The target was cytokinin riboside 5'-monophosphate phosphoribohydrolase from Cuscuta australis.

Target sequence: MEGTSRTLPYTIRFAGLLGSHSLGRNPKFMATAVDLGRELMRRRISLASGGGNQHGGGYGPTYGVEHTVSSNYYKYFEMNHAVEAFIILPGGVDTMEGLFTLISWASEGLHNRPIGLLNIDGYFNNLLKFLDDAVRQNFMASSQRKLFISSFFVDELLDKLEFAKAFPSPGAGYDEFANPERLDPELHL

Starting minibinder sequence: MEFDFEEYKEDYPDEYDDAKDFLKSLAEVDEGKEEIEEYKDGDEEARQVLKVIALIYLGGVEDEDDEEEVADKIIDEVLEELDE

Folding the sequences together gives this model.
Amino acid sequence: MEGTSRTLPYTIRFAGLLGSHSLGRNPKFMATAVDLGRELMRRRISLASGGGNQHGGGYGPTYGVEHTVSSNYYKYFEMNHAVEAFIILPGGVDTMEGLFTLISWASEGLHNRPIGLLNIDGYFNNLLKFLDDAVRQNFMASSQRKLFISSFFVDELLDKLEFAKAFPSPGAGYDEFANPERLDPELHL
Amino acid sequence: MEFDFEEYKEDYPDEYDDAKDFLKSLAEVDEGKEEIEEYKDGDEEARQVLKVIALIYLGGVEDEDDEEEVADKIIDEVLEELDE
């Protein structure tokens, strides 16, 4: 009788997807899209589709970041109450705005969904280095840096997201505003 | 109750074009060629993988059954065009 399991069960049913809907020129992005499709199907993960006409395709190009930048929170929160994790694909300015919005909301305690960067072919390497430098120079709290994870591989990223969902980090959103050594001057007006 | 694919294309032309362009580009990589060939051979698992891939880029369809119909129709169009 063979039983070896400390593996976490697959519990994510709905994922939000951020990324460019344009393909880019790197064949590895296309190959990884196949891997993602295979793994999403194998785990029975649905991508959250858009709501009605007012909010249709909250994670898709229909809401283009330029048209709804101030409402990215509203799109994902309103449309995706069932969204249990966010997957960030390579993309441009729209993708970065969405990513930083999700990080900012998590640090404010507005959601606790895990955020995962699928670092295809190292696309996010320079961004990660930049953010590590921002932490080192105190422009970004180390707790914010920990609100997202990354992997080069689809299956590993999804496993990390399952772990982060099962063991959410409590109080991560407090570090910037609850640090007694750094009071926000606006809080004393 | 039946989904209107021509209305979808009129309402969401960018999503339609992006999904088609992505699926055509899959024929240029080994992993995509593999799935496309298996789908043409009738492999149901390959068919479902291609539909999930198409759904990565689709938006504006609320019903999961309608999303699958849109994905199926887009895949069929792409495969027909690749045979040209």
């Amino acid at each position: 009788m063979e039983g070896t399991s400390r593996t976490l069960p697959y519990t994510i049913r709905f994922a939000g997807l951020l990324g460019s809907h344009s393909l880019g020129r790197n064949p590895k992005f296309m190959a990884t899209a196949v891997d993602l499709g295979r793994e999403l199907m194998r785990r029975r993960i649905s991508l959250a589709s858009g709501g009605g006409n007012q909010h249709g395709g909250g994670y898709g190009p229909t809401y283009g970041v330029e048209h709804t930048v101030s409402s990215n929170y509203y799109k994902y929160f309103e449309m995706n109450h069932a969204v249990e994790a966010f997957i960030i694909l390579p993309g441009g300015v729209d993708t970065m705005e969405g990513l930083f919005t999700l990080i900012s909301w998590a640090s404010e305690g507005l959601h606790n969904r895990p955020i995962g960067l699928l670092n295809i072919d190292g696309y996010f390497n320079n961004l990660l280095k930049f953010l590590d430098d921002a932490v080192r120079q105190n422009f970004m709290a180390s707790s914010q840096r920990k609100l997202f994870i990354s992997s080069f591989f689809v299956d590993e990223l999804l496993d990390k997201l399952e772990f982060a969902k099962a063991f959410p980090s409590p109080g991560a959103g407090y570090d910037e505003f609850a640090n007694p050594e750094r009071l926000d001057p606006e809080l004393h007006l | 109750m039946e989904f209107d694919f021509e209305e979808y294309k009129e309402d969401y032309p960018d999503e339609y074009d992006d999904a088609k362009d992505f699926l055509k580009s899959l024929a240029e990589v080994d992993e995509g060629k593999e799935e496309i060939e298996e789908y043409k051979d009738g492999d149901e698992e390959a068919r479902q993988v291609l539909k999930v891939i198409a759904l990565i880029y689709l938006g504006g369809v609320e019903d999961e059954d309608d999303e699958e119909e849109v994905a199926d129709k887009i895949i069929d169009e792409v495969l027909e065009e690749l045979d040209e």

All structures and effects on binding were computed, and none was tested by experiment.

## Step 1

The binder edits E15L/F22L/I53L sharply decreased predicted affinity, leaving the starting design as the incumbent. Binder F22 had rested against target L23, M30 and A33, and I53 against target V34, while E15 had no stable partner. The variant could not be placed reliably. Losing the aromatic ring was a plausible cause, although no edit was isolated.

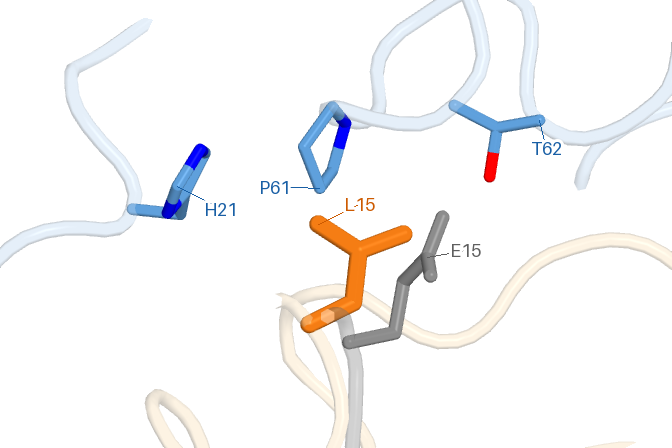
E15L overlaid on the earlier pose near target H21, P61 and T62, with the old side chain gray, the new one orange and target residues blue. The close-ups each come from a single predicted structure, whose polar contacts are dashed; some don't hold up in repeat predictions, and the text doesn't count them.

## Step 2

E15D/E45Q left predicted affinity essentially unchanged and was not kept. Binder position 15 still lacked a partner, Q45 only grazed target M41 where glutamate had packed, and F22 lost contact with target L23. These losses appeared to cost little.

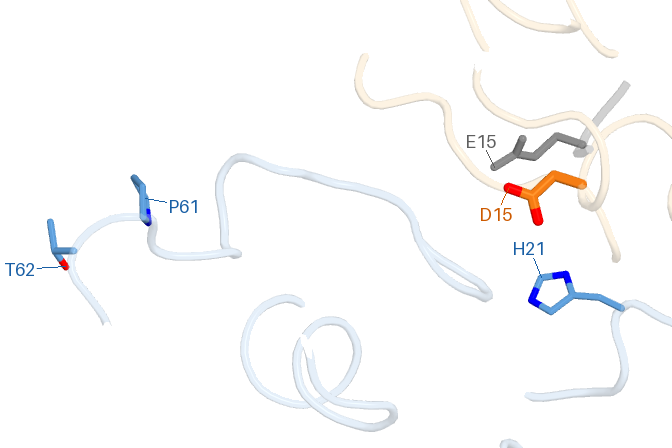
E15D near target H21, P61 and T62.

## Step 3

With L26T/E35M, the modelled interface deteriorated and the incumbent stood. Binder L26 had lain against target M30, and E35 had formed a salt bridge with target R38. No dependable pose emerged, perhaps because threonine offers less nonpolar surface and methionine has no charge to pair with arginine.

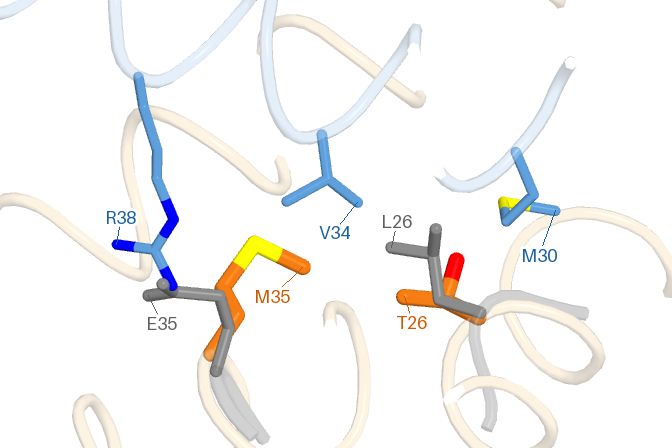
E35M and L26T with target M30, V34 and R38.

## Step 4

Predicted affinity decreased with E35K/E45P, which was discarded. The binding geometry was uncertain, but lysine could have repelled target R38, while proline could have disturbed binder helix 4 where E45 had met target M41.

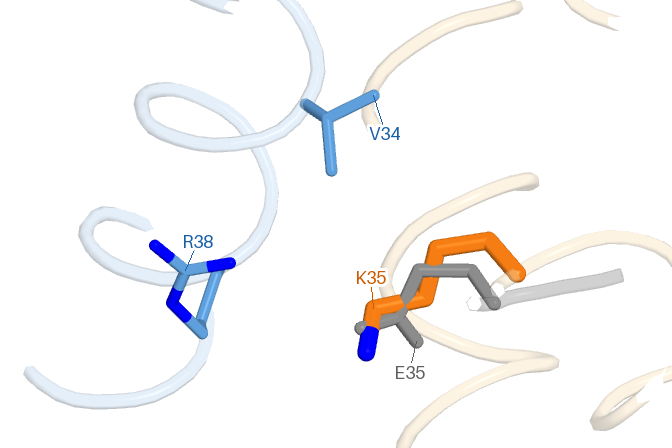
E35K beside target V34 and R38.

## Step 5

V52T/L55P caused the modelled interface to deteriorate severely and was rejected. In binder helix 4, V52 had covered target G37 and L40, and L55 had brushed target L47. No reliable pose was found. A hydroxyl on a nonpolar patch and a helix-breaking proline were both plausible liabilities.

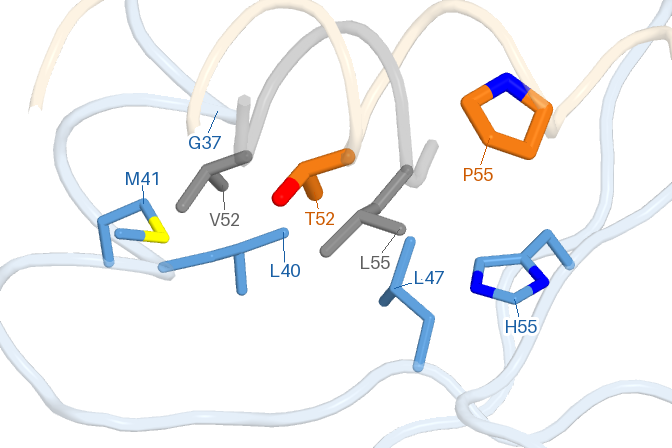
V52T and L55P with target G37, L40, M41, L47 and H55.

## Step 6

I56M/E64Q increased predicted affinity and became the incumbent. Whereas binder I56 had reached only target L17, M56 also met target A33 and L36, suggesting that the longer, flexible side chain filled this hydrophobic patch better. Position 64 lost a faint contact with target S46. As the pose shifted, binder E31 gained a backbone hydrogen bond to target R38, and V29 left target P27. The two edits' contributions were not separated.

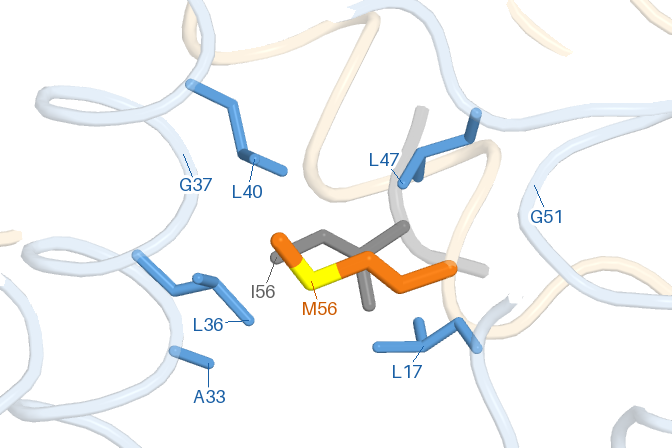
I56M among target L17, A33, L36, G37, L40, L47 and G51.

## Step 7

A large decrease in predicted affinity followed E15H/V52W, and the incumbent was retained. Binder E15 had made no lasting contact, whereas V52 had sat against target G37 and L40. Tryptophan may have been too bulky for this close approach between helices, though no trustworthy pose was available to confirm it.

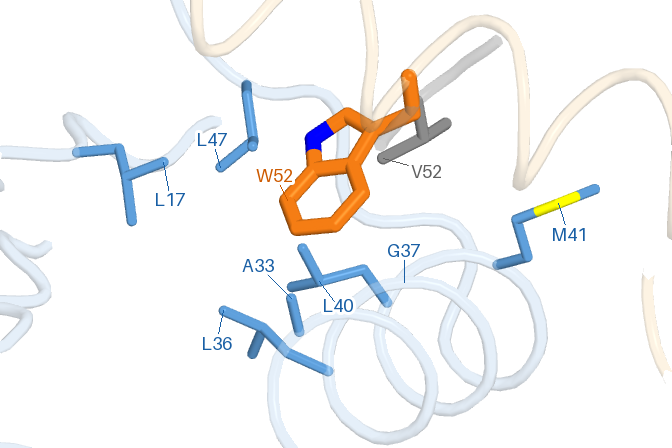
V52W among target L17, A33, L36, G37, L40, M41 and L47.

## Step 8

The modelled interface deteriorated with E31P/E35A/V61I, so these edits were dropped. Binder P31 preserved packing against target A31 and V34 but lost the backbone hydrogen bond to target R38, and I61 merely skimmed target S49. In the shifted pose, both A35 and E34 of the binder lacked the former salt bridges to target R38. A new bridge from binder E38 may have been insufficient compensation.

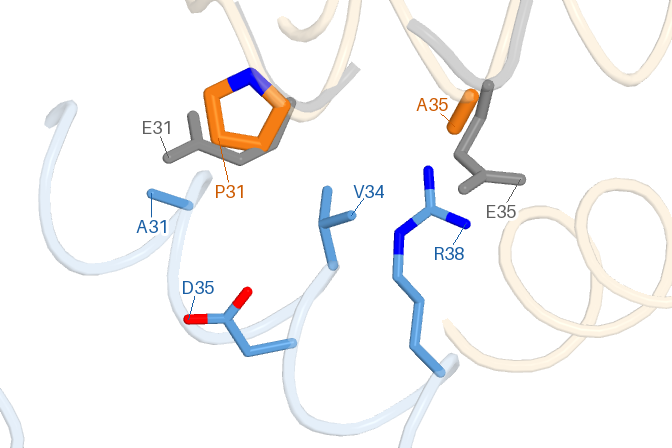
E31P and E35A with target A31, V34, D35 and R38.

## Step 9

E15Q/Y57M improved the modelled interface and was carried forward. Binder M57 kept the tyrosine's packing and backbone hydrogen bond with target H21 but gave up target L23. Previously unengaged, position 15 now lightly touched target H21, and a shift in pose returned V29 to target P27. These contacts did not clearly explain the gain.

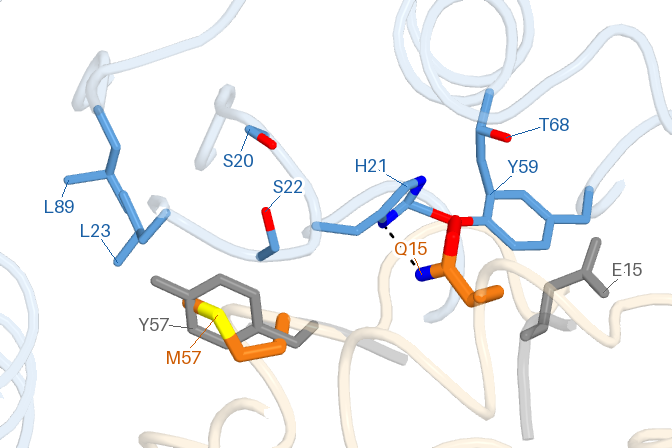
Y57M and E15Q with target residues including S20, H21, S22 and L23.

## Step 10

Predicted affinity decreased steeply with E28K/L58G, which was set aside. Binder position 28 remained unengaged, and position 58 stayed in marginal contact with target H21. Elsewhere, V49 gained target G37, but V29 lost target P27 and M30. An indirect effect of the charge reversal or a more flexible loop was possible.

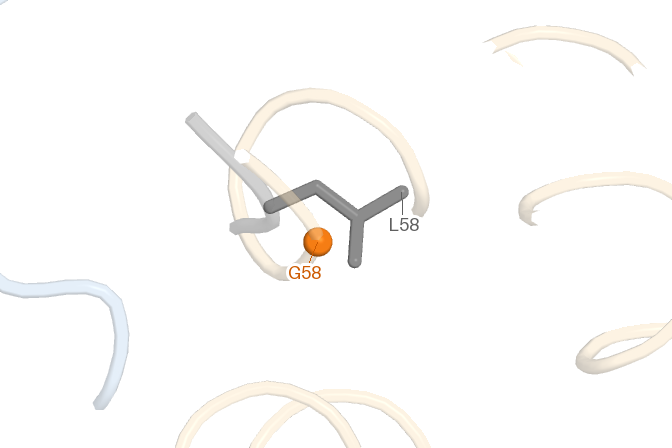
L58G, with no target residue near enough to be drawn.

## Step 11

D11N/S25E made no appreciable difference to predicted affinity, and the incumbent stayed. Binder N11 acquired a glancing contact with target Y59, and E25 lay against target M30 as serine had. Added packing of binder L26 and V49 against target V34 and G37, respectively, brought no evident benefit.

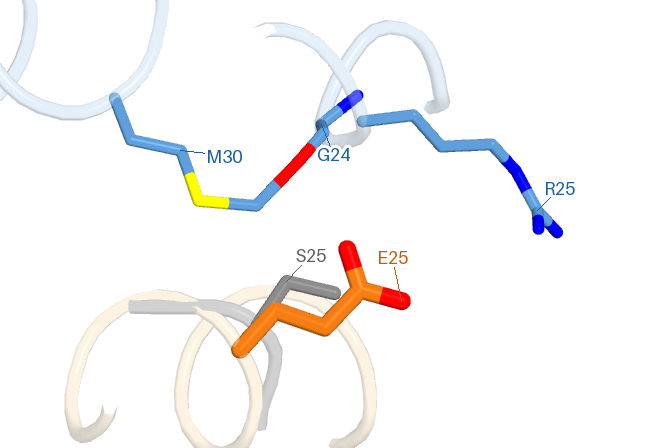
S25E beside target G24, R25 and M30.

## Step 12

Under Q15E/E31W, the modelled interface deteriorated markedly, and neither edit was adopted. Binder Q15 had only grazed target H21, while E31 had packed against target A31 and V34. The variant had no well-defined pose, possibly because tryptophan crowded the target helix.

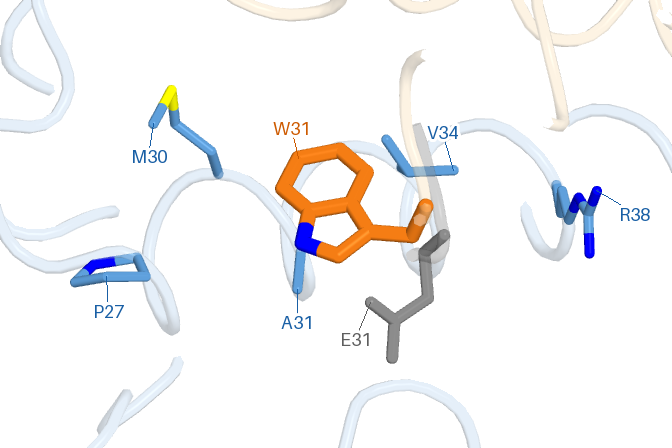
E31W with target P27, M30, A31, V34 and R38.

## Step 13

V61I/E67F yielded a new incumbent with increased predicted affinity. Binder position 67 exchanged a hydrogen bond to target S49 for packing against target A48 and S49, while I61 remained peripheral, near target S49 and G50. Binder Q64 gained contact with target A48 and a hydrogen bond to the target L47 backbone, and V49 reached target G37. The aromatic ring may have helped seat helix 5 along the target loop, although it was not tested alone.

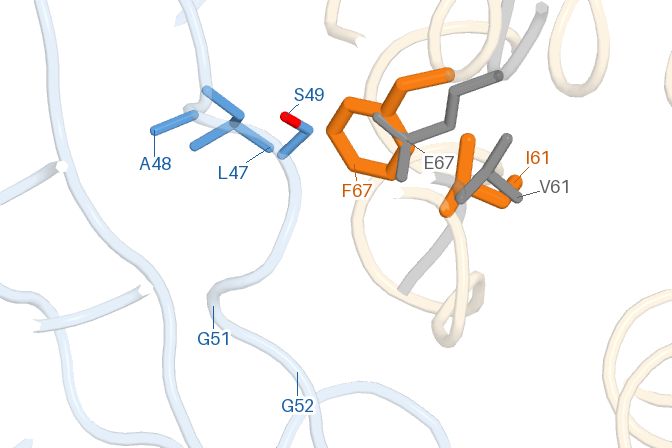
E67F and V61I along target L47, A48, S49, G51 and G52.

## Step 14

F22D/F67L greatly decreased predicted affinity and was rejected. Binder F22 had spanned target L23, R25, M30 and A33, but aspartate met only target S22. L67 scarcely reached target S49, and binder E62 and Q64 lost hydrogen bonds to that residue. Removing broad aromatic surfaces probably loosened both regions.

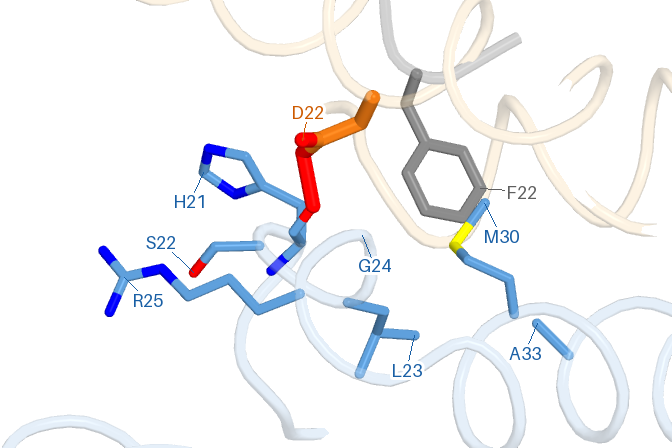
F22D with target H21, S22, L23, G24, R25, M30 and A33.

## Step 15

The modelled interface deteriorated after S25G/F67P, leaving the incumbent in place. Binder position 25 lost a light contact with target R25, and P67 held target S49 but not A48. Binder E62 and Q64 also lost hydrogen bonds to that loop. Reduced packing, or the poor helix-forming tendency of glycine and proline, may have outweighed new contacts from binder D18 and L26.

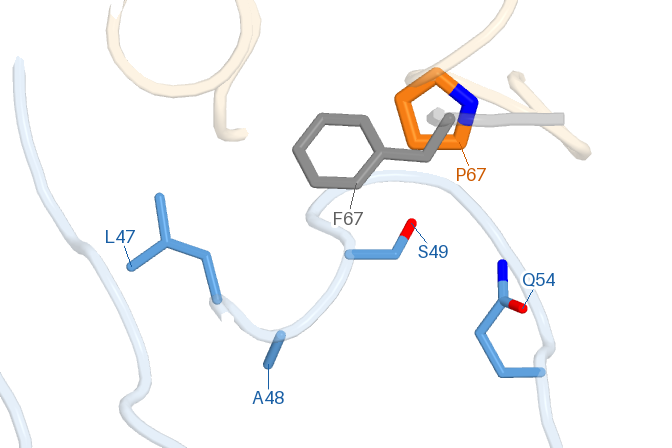
F67P near target L47, A48, S49 and Q54.

## Step 16

Predicted affinity held about level with E31P/L58I, which was not retained. Binder I58 lost a faint contact with target H21. P31 maintained packing against target A31 and V34 and, this time, the backbone hydrogen bond to target R38. This tolerance suggested that E35A had been the likelier liability in step 8.

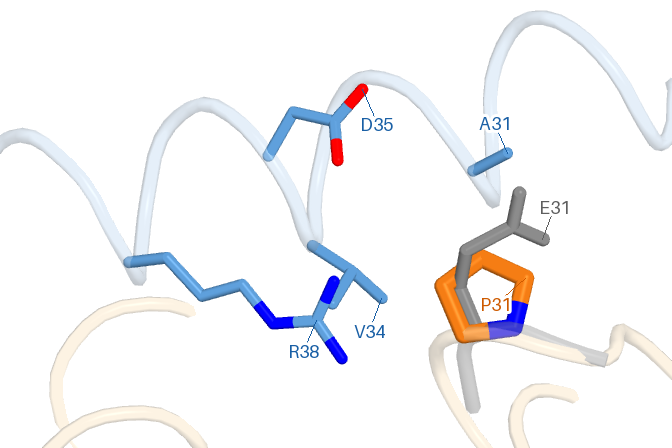
E31P with target A31, V34, D35 and R38.

## Step 17

L26M/L58M brought a pronounced decrease in predicted affinity and was discarded. Binder M26 packed more fully against target M30 than leucine had, while position 58 lost its slight contact with target H21. Hydrogen bonds from binder E31, E62 and Q64 to target R38, S49 and L47, respectively, disappeared. Those losses may explain the result better than the local changes do.

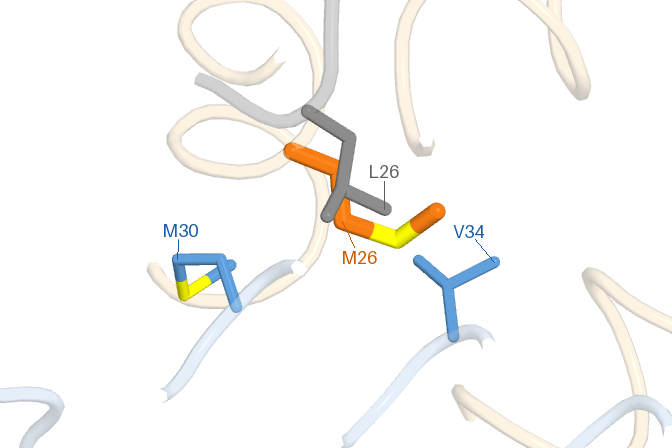
L26M beside target M30 and V34.

## Step 18

With E45D/V52I/I53V, the modelled interface improved, and all three edits were kept. Binder D45 still contacted target M41, and I52 added that residue to its contacts with target G37 and L40. The smaller V53 kept target A33 but released V34, while binder L26 settled against target M30 and V34. Redistributing bulk along helix 4 may have given a closer fit, though no single edit could be credited.

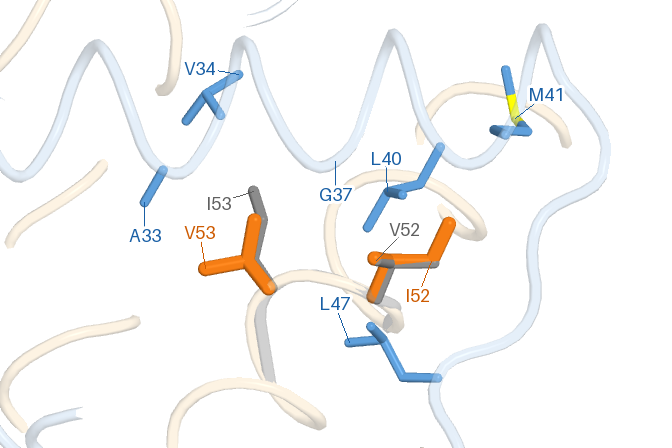
V52I and I53V with target A33, V34, G37, L40, M41 and L47.

## Final design and target preferences

Step 18 produced the best design, with predicted affinity far above that of the start. It carried E15Q/E45D/V52I/I53V/I56M/Y57M/V61I/E64Q/E67F.

Final sequence: MEFDFEEYKEDYPDQYDDAKDFLKSLAEVDEGKEEIEEYKDGDEDARQVLKIVALMMLGGIEDQDDFEEVADKIIDEVLEELDE

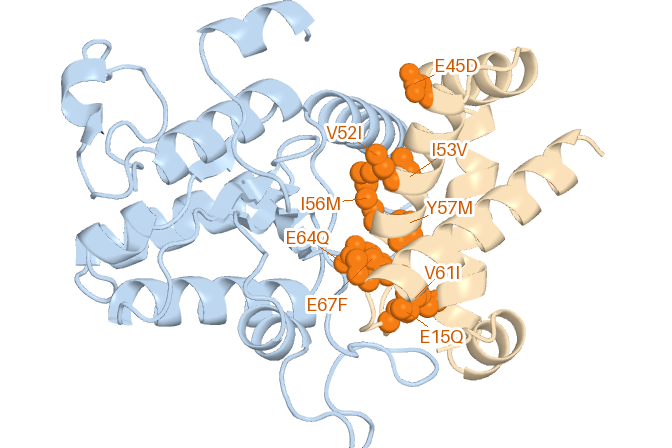
The final complex, with the target pale blue, the binder pale orange and side chains that differ from the start as orange spheres.

The predictions favored a nonpolar face on binder helix 4: medium-sized branched residues at 49, 52 and 53 against the target helix from A33 to M41, and methionine at 56 reaching target L17, A33 and L36. Aromatic rings were preferred on either side, with F22 on target L23, M30 and A33, and F67 on the target loop from L47 to S49. Binder E62 and Q64 hydrogen-bonded to that loop, while acidic residues at 34 and 35 paired with target R38.

The predictions disfavored variants that removed either phenylalanine or the charge at binder position 35, placed tryptophan at 31 or 52, replaced L26, or put glycine at 58. Proline was tolerated at 31 in one setting but accompanied losses at 45, 55 and 67. Because every step combined edits, these preferences for individual positions remained inferences.